# Mutating a minibinder against a Pseudomonas putida kinase

An arginine on one of the target's helices gives this site its most distinctive feature, a positive charge beside a stretch of leucine and methionine side chains. The target is 4-diphosphocytidyl-2-C-methyl-D-erythritol kinase from Pseudomonas putida, and the binder is a 63-residue protein with three helices. All structures here are computed, and every verdict on binding is a prediction, not a measurement.

Target sequence: MQKLTLPAPAKLNLWLHIIGRRADGYHELETVFQFLDHGDELSFALRDDGVIRLHTEIEAVPHDSNLIVRAARMLQAQSGTTLGADIWLTKVLPMGGGIGGGSSDAATTLLALAHLWQLDWDEDRLAALGLSLGADVPVFVRGHAAFAQGVGEQLTPVDPIEPWYVVLVPQVSVSTVEIFSHPQLTRDSLPLKMRPVPEGNSRNDCQPVVEQNYPEVRNALNSLGKFTEARLTGTGSCVFGAFPSKAEADKVLALLSATQTGFVAKGSNVSMLHRKLQSLVKKSSA

Starting binder: MKTPKELLAEFEKEKKKYEKAREAMEKIAEKYLKKHGIEFTPELREYFRKTFDEGNYGFQYLV

Folding the sequences together gives this model.
Amino acid sequence: MQKLTLPAPAKLNLWLHIIGRRADGYHELETVFQFLDHGDELSFALRDDGVIRLHTEIEAVPHDSNLIVRAARMLQAQSGTTLGADIWLTKVLPMGGGIGGGSSDAATTLLALAHLWQLDWDEDRLAALGLSLGADVPVFVRGHAAFAQGVGEQLTPVDPIEPWYVVLVPQVSVSTVEIFSHPQLTRDSLPLKMRPVPEGNSRNDCQPVVEQNYPEVRNALNSLGKFTEARLTGTGSCVFGAFPSKAEADKVLALLSATQTGFVAKGSNVSMLHRKLQSLVKKSSA
Amino acid sequence: MKTPKELLAEFEKEKKKYEKAREAMEKIAEKYLKKHGIEFTPELREYFRKTFDEGNYGFQYLV
Repeated sequence: MQKLTLPAPAKLNLWLHIIGRRADGYHELETVFQFLDHGDELSFALRDDGVIRLHTEIEAVPHDSNLIVRAARMLQAQSGTTLGADIWLTKVLPMGGGIGGGSSDAATTLLALAHLWQLDWDEDRLAALGLSLGADVPVFVRGHAAFAQGVGEQLTPVDPIEPWYVVLVPQVSVSTVEIFSHPQLTRDSLPLKMRPVPEGNSRNDCQPVVEQNYPEVRNALNSLGKFTEARLTGTGSCVFGAFPSKAEADKVLALLSATQTGFVAKGSNVSMLHRKLQSLVKKSSA
Repeated sequence: MKTPKELLAEFEKEKKKYEKAREAMEKIAEKYLKKHGIEFTPELREYFRKTFDEGNYGFQYLV
């Protein structure tokens, strides 16, 4: 049995500004996504009977509710294919954490199955379909670091500096709903008008509320902050900091490893998923 | 201390805000899907609503 194996990378929000609250109650946000060279791994094998089966069990996530299965079934239904897939997941990224693990898995599934089922679906259609699975699925489908506005359809490619990151993973789940409902959340940051990735922009508007209410996140920010400017990604719980070299990032993680869980990864403006997909298309057409 | 009637009124008000937000997001999603040749079928709307109800919009945009 030949399997197609593809990565599902993590992402960071390099900064996040809340610029207002819509009349319907949802927050207007501006952020920059950058990918990491660290992530989950998915393997796919073709089935000719139309069955979608994820063989890897995820604690507390039923098979039919898993975003991977939902992505596969949604693409199957919308494309009209009679083909199915066997799917295996090697989970590397934490459940939740502000680094996009589930949305990345979903995006990789869409791209993988479009390839395996030989669908005439371009990246734009796959990204649009992915919006039904989550607001950040489209950026993973497009695979380029981006300035993001709106719901997920307003993505402008950007090319921030690609440093080495230490990412710390506090052992706490942060409720996104609780943070965005918090009365002390900043909601009036000025929109970025000229440069989606301005030099020196490091603020995440969620961070003060998360720090105040989640000691594990505050401790991780303080610990990493001794070595570099530490920041929250998304609403947490993960925090990150940039270093000029892998050697420096590795040393810092090692110094923190007695009290903190984390990993070192390189920032990448083109996702490792898209680099792998490019390689497959090039080989196939040769 | 709020009475049961006051608590129900607050619940209904928050429920209406939630439903309005979900409808607004559905319109954005539908417009984007149609732009790319994808019909917003009842099945696809159900996937969207499940994703929205799980907190994967607005908040998940950034996580």

Initially, binder helix 1 runs past target Asp24, Val151 and Ala128. Helix 2 faces the arginine, Arg70, and helix 3 meets target residues 131 to 135 and Phe180. Each design is made from, and compared with, the current lead, which at first is the starting binder.

## Design 1: Y47A, Y57F and F59R

The variant carrying Y47A, Y57F and F59R is predicted to bind about as tightly as the current lead, which stays. In binder helix 2, Ala47 gives up most of the tyrosine's packing against target Arg70 and Met74. In helix 3, Phe57 keeps its contact with target Leu131, Gly134 and Ala135, while Arg59 only grazes the Phe180 that Phe59 rested on. Binder Met25 also gains target Tyr26. The lost aromatic contacts seem dispensable here, although the changes could offset one another.

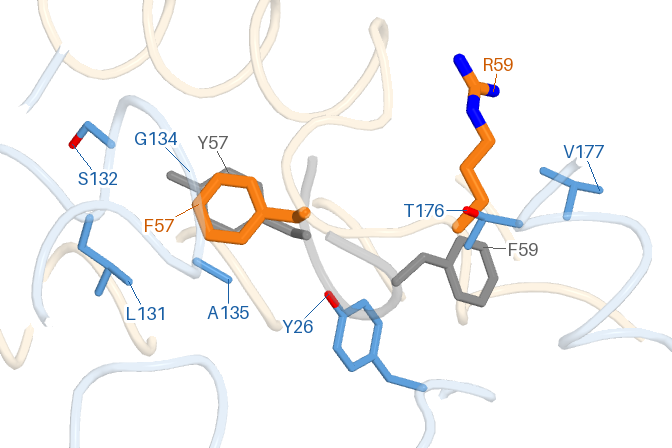
Y57F and F59R near target Leu131, Ser132, Ala135 and Thr176, with old side chains in gray, new ones in orange and target residues in blue. Only one of the repeated predictions is pictured each time, with dashes for its possible hydrogen bonds; the discussion ignores those that don't recur across predictions.

## Design 2: Y57F

Against the current lead, Y57F alone likely ties on predicted binding and is not kept. Without its hydroxyl, binder residue 57 loses the hydrogen bonds to the backbone of target Leu131 and Ser132, but the ring packs as before. Elsewhere, binder Met25 gains target Tyr26 and binder Tyr61 leaves target Val151. The hydroxyl appears to add little, perhaps because its bonds only repay the cost of shedding water.

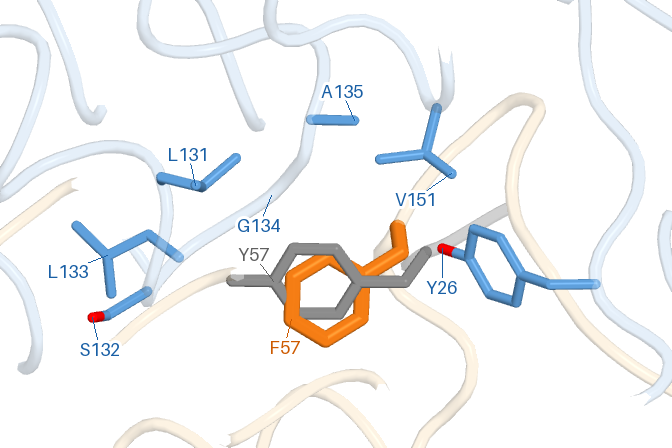
Y57F beside target residues Leu131 to Ala135.

## Design 3: L44E

With L44E, the binder's predicted hold on the target is far looser, and the lead is unchanged. Leu44, in binder helix 2, sits against target Met74, Leu129 and Ser132. The variant has no reliable modelled placement, so its contacts are unknown. A likely cause is the cost of burying a carboxylate in a largely hydrophobic patch.

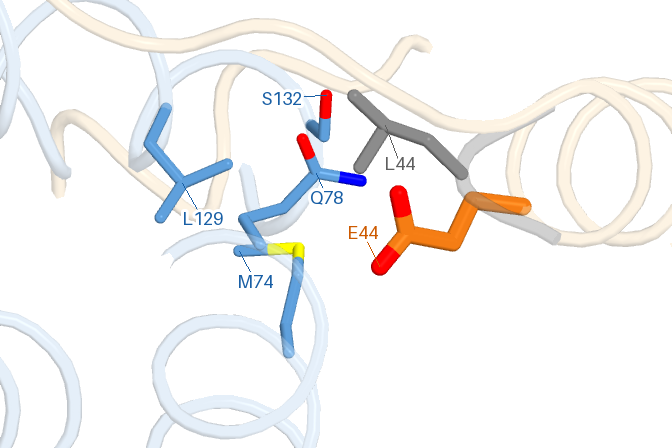
L44E, laid onto the earlier design's pose, with target Met74, Gln78, Leu129 and Ser132.

## Design 4: K50Y

The K50Y variant is predicted to bind much less tightly than the current lead and is set aside. Lys50, in binder helix 2, hydrogen bonds to target Ser65 and lies along Arg70. With tyrosine, the model finds no trustworthy arrangement of the complex. A bulky, rigid ring may fit poorly where a flexible chain reaches a polar partner.

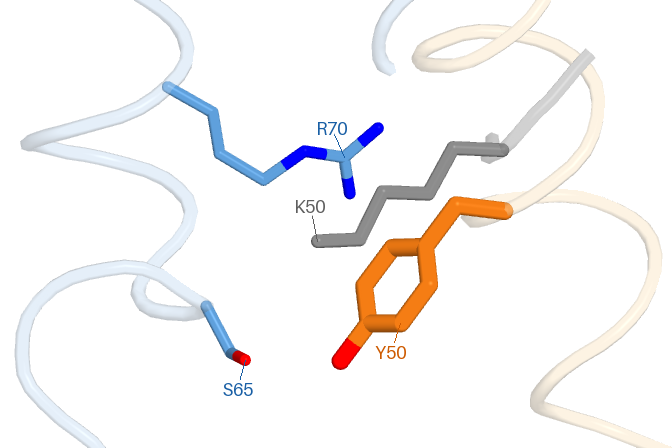
K50Y with target Ser65 and Arg70.

## Design 5: E54L and F59L

Together, E54L and F59L likely lose to the current lead on predicted binding, and neither is kept. Binder Glu54, in helix 2, forms a salt bridge with target Arg70, and binder Phe59 rests on target Phe180. The variant's position on the target is uncertain. Leucine cannot form a salt bridge, and Design 1 tolerates losing Phe59, so suspicion falls on E54L, though this pair does not isolate it.

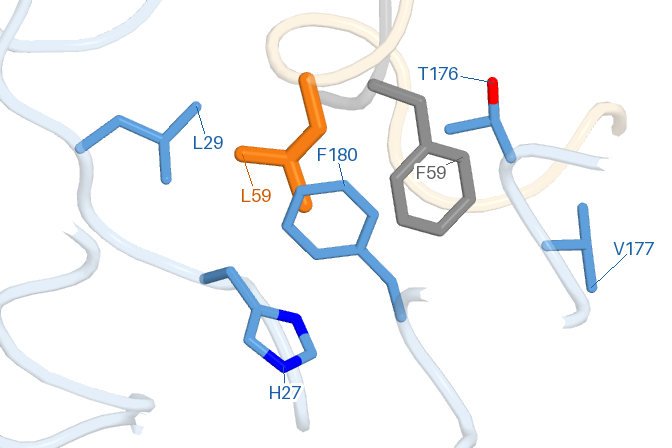
F59L near target His27, Leu29, Thr176 and Phe180.

## Design 6: K17D, L33S and I38M

Combining K17D, L33S and I38M loosens the predicted hold, so the lead stays. In binder helix 1, Lys17 has no steady target contact and Leu33 touches target Ala128. Ile38, in the following loop, nestles against target Trp121, Arg125 and Leu129. No dependable pose emerges for the variant. Losing a hydrophobic side chain at 33 or reshaping one at 38 could disturb this packing, but the three effects cannot be separated.

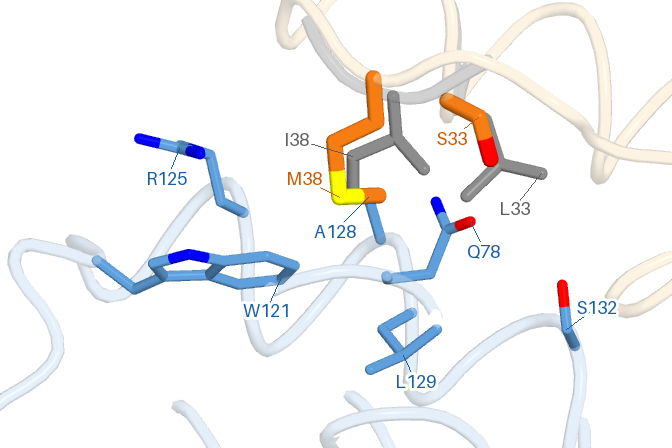
I38M and L33S near target Trp121, Arg125, Ala128 and Leu129.

## Design 7: A29V, E39K and Y57F

The variant with A29V, E39K and Y57F is predicted to bind more tightly and becomes the current lead. In binder helix 1, Val29 packs against target Leu131, which alanine scarcely reaches. Loop residue 39 only brushes target Gln78, before and after. Phe57 loses the hydroxyl's bonds but now lies along the whole target stretch from Leu131 to Ala135.

Elsewhere, binder Ile38, Gln60 and Tyr61 gain contacts, while His36 and Thr51 lose backbone-directed hydrogen bonds. Better hydrophobic filling around target Leu131 is a plausible explanation. Y57F alone is neutral, and neither of its companions is isolated.

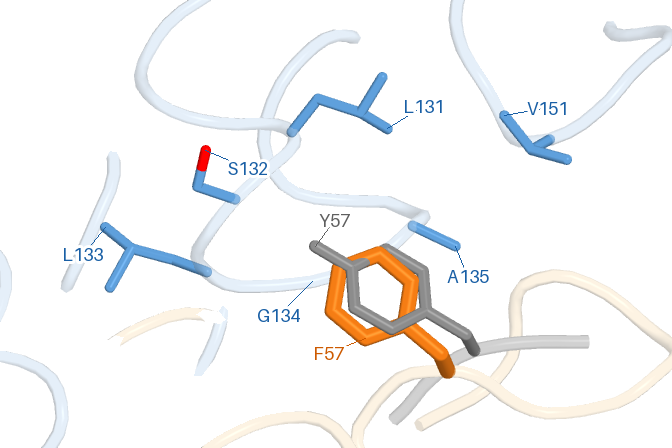
Y57F with target Leu131 to Ala135 and Val151.

## Design 8: Y32E

Against the current lead, Y32E likely wins on predicted binding and is carried forward. Tyr32, in binder helix 1, packs against target Ala128, Leu131 and Glu153 and hydrogen bonds to Arg142. Glu32 keeps only the Leu131 contact, with no salt bridge to Arg142.

Binder Ala21 and His36 gain backbone hydrogen bonds with target Asp24 and Arg125, respectively, while binder Leu33 and Tyr61 lose contacts. The glutamate's own contacts do not explain the gain. Removing the ring may let the helix settle more comfortably.

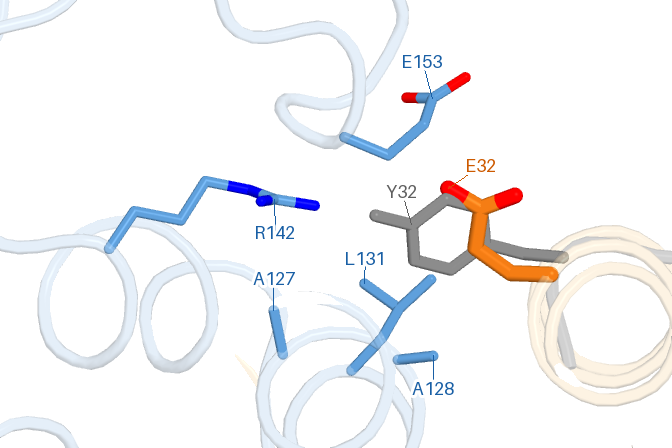
Y32E near target Ala128, Leu131, Arg142 and Glu153.

## Design 9: H36N and Y47S

H36N with Y47S tightens the predicted hold, and both mutations enter the lead. At the end of binder helix 1, Asn36 keeps the histidine's contacts with target Asp124, Arg125 and Ala128, including the backbone hydrogen bond to Arg125. Ser47 trades the tyrosine's packing on target Arg70 and Met74 for a backbone hydrogen bond to Arg70.

Binder Lys50 regains target Ser65, while binder Ala21 and Phe57 lose their contacts with target Asp24 and Leu131, respectively. The region around Arg70 may benefit from less bulk, but neither mutation can be credited alone.

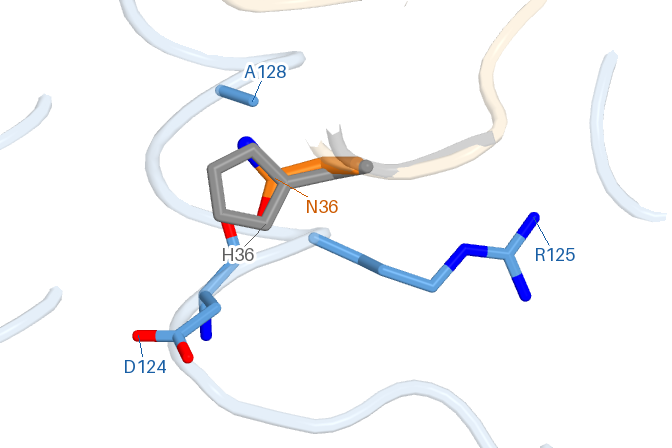
H36N with target Asp124, Arg125 and Ala128.

## Design 10: T51S

The T51S variant is predicted to bind more tightly and takes over as the current lead. Residue 51, in binder helix 2, keeps its hydrogen bond to target Arg70. As serine, it also packs against target Leu133 and hydrogen bonds to its backbone. The backbone bond with target Ala135 shifts from binder Phe57 to Asn56, and Phe57 recovers target Leu131. Dropping threonine's methyl group probably frees the hydroxyl to approach the target's main chain.

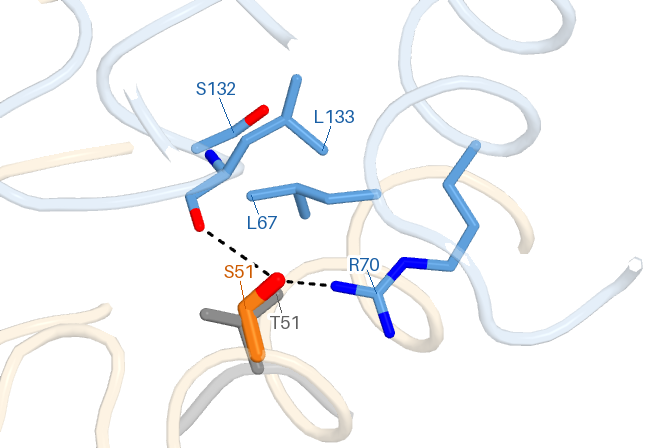
T51S among target Leu67, Arg70, Ser132 and Leu133.

## Design 11: K20F and L62I

K20F with L62I likely ties the current lead on predicted binding, and the pair is not kept. In binder helix 1, Phe20 packs against target Asp24, as the lysine does. Near the binder's C terminus, Ile62 settles on target Gly25, whereas Leu62 only skims the surface. These peripheral contacts seem to contribute little.

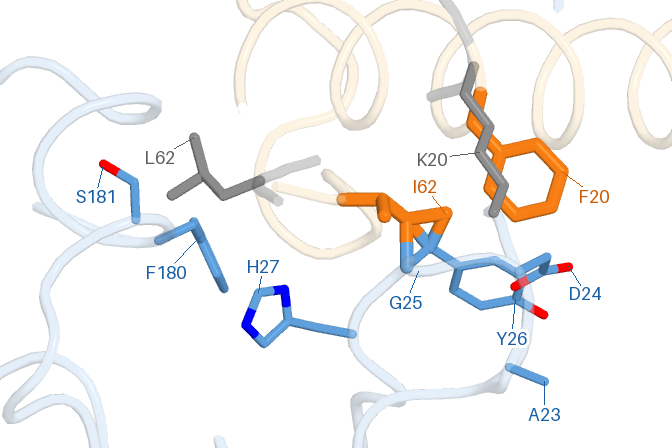
L62I and K20F near target Asp24, Gly25, Tyr26 and Phe180.

## Design 12: E32G, F59L and L62I

With E32G, F59L and L62I, the predicted hold is neither tighter nor looser, and the lead stands. Binder Gly32 loses target Leu131 and hardly touches Ala128. Leu59 keeps target Leu16 and Leu29 but exchanges Phe180 for Gly234. Ile62 now covers target Thr176, Val177 and Phe180, and binder Phe48 gains target Ser132.

The new packing may offset the losses. The tie suggests that position 32 does not need a charge, and it adds to the suspicion of E54L in Design 5, although the background differs.

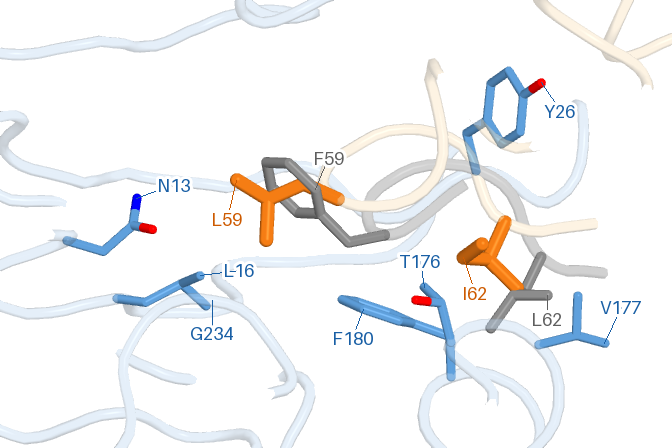
F59L and L62I near target Leu16, Thr176, Val177, Phe180 and Gly234.

## Design 13: K50E

The K50E variant is predicted to bind about as tightly as the current lead and is not adopted. Binder Glu50 retains the hydrogen bond to target Ser65 and the packing against Arg70, and it adds a salt bridge to that arginine. The bridge may offer little because binder Glu54 already pairs with Arg70. With either charge tolerated and tyrosine disfavored in the starting binder, shape and flexibility seem to matter most here.

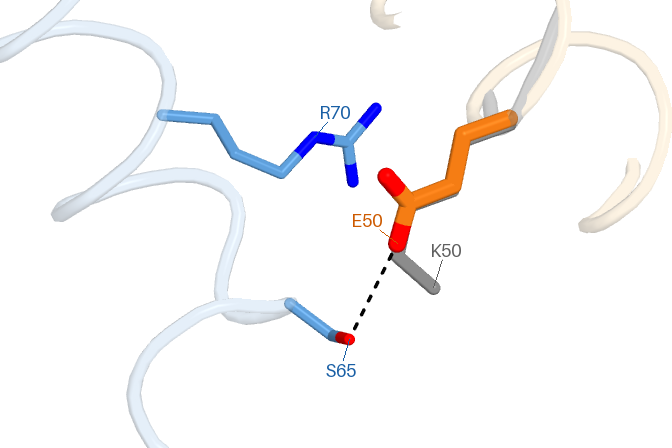
K50E with target Ser65 and Arg70.

## Design 14: L62Y

Against the current lead, L62Y likely draws on predicted binding and is left behind. Like the leucine, binder Tyr62 makes only glancing contact around target Arg21 and Gly25 to His27. Binder Ala21, Ala24 and Val63 gain contacts in this region, while binder Lys20 leaves target Asp24. The larger ring apparently finds no pocket to fill.

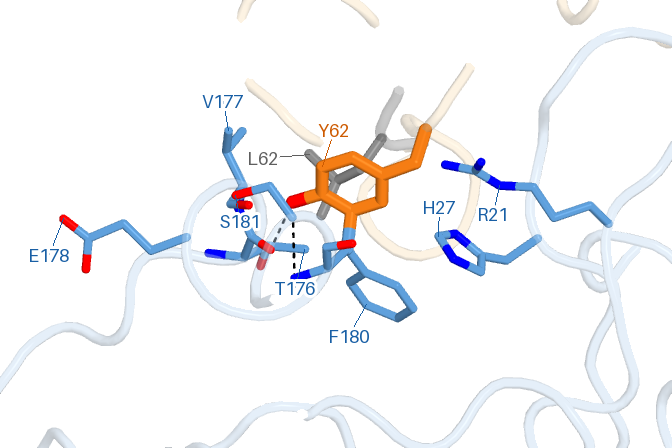
L62Y near target Arg21, His27, Phe180 and Ser181.

## Design 15: K39A, F57K and V63T

K39A, F57K and V63T together loosen the predicted hold, and none is kept. Binder Ala39 preserves a backbone hydrogen bond to target Gln78, and the terminal Thr63 picks up target Ser181. Lys57 abandons the ring's packing along target Leu131 to Ala135, touching Leu67 and making a backbone bond with Ala135 instead.

Binder Phe59 gains target Gly134, but binder Ser51 loses its packing on target Leu133 and Asn56 its bond with Ala135. Loss of the ring is the likeliest cause, though it is not tested alone.

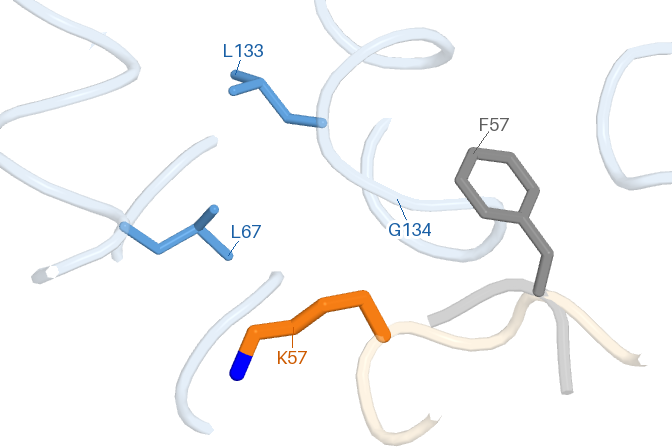
F57K, with the old binder laid onto the new pose, near target Leu67, Leu133 and Gly134.

## Design 16: N36F

The N36F variant is predicted to bind about as tightly as the current lead, which is retained. Binder Phe36 touches the same target residues, Asp124, Arg125 and Ala128, and keeps the backbone hydrogen bond to Arg125. Histidine, asparagine and phenylalanine all make these contacts, suggesting that main-chain placement matters more here than the side chain.

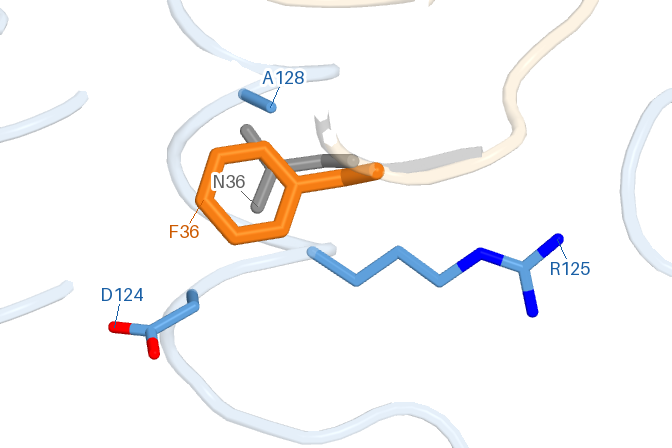
N36F with target Asp124, Arg125 and Ala128.

## The final binder

Design 10 is the best overall, carrying A29V, Y32E, H36N, E39K, Y47S, T51S and Y57F. Its interface is modelled with confidence, and its predicted binding is far better than that of the starting binder.

Final sequence: MKTPKELLAEFEKEKKKYEKAREAMEKIVEKELKKNGIKFTPELRESFRKSFDEGNFGFQYLV

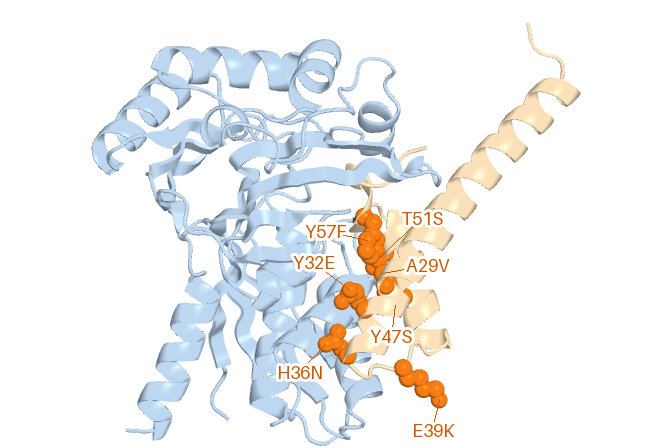
The whole final complex, with the target in pale blue, the binder in pale orange and side chains that differ from the start as orange spheres.

## What the predictions favor

The predictions favor hydrophobic packing along the target's Leu129 to Ala135 stretch. Binder position 44 suits a leucine against target Met74 and Leu129, and position 57 suits an aromatic ring, with or without a hydroxyl. Valine at 29 and isoleucine at 38 complete this surface, though their support comes only from combined mutations.

Around target Arg70, the models favor polar side chains: serine at binder position 51, a flexible lysine or glutamate at 50, and probably the salt-bridging glutamate at 54. Tyrosine is unnecessary at 47, and glutamate does better than tyrosine at 32. Binder positions 20, 36, 59 and 62 appear tolerant.

The clearest changes to avoid are a negative charge at binder position 44 and a bulky ring at 50. Replacing the ring at 57 with lysine, removing the acid at 54, or altering 33 and 38 together also looks unfavorable, on less direct evidence. An extra salt bridge or more contact at the rim does not by itself improve predicted binding.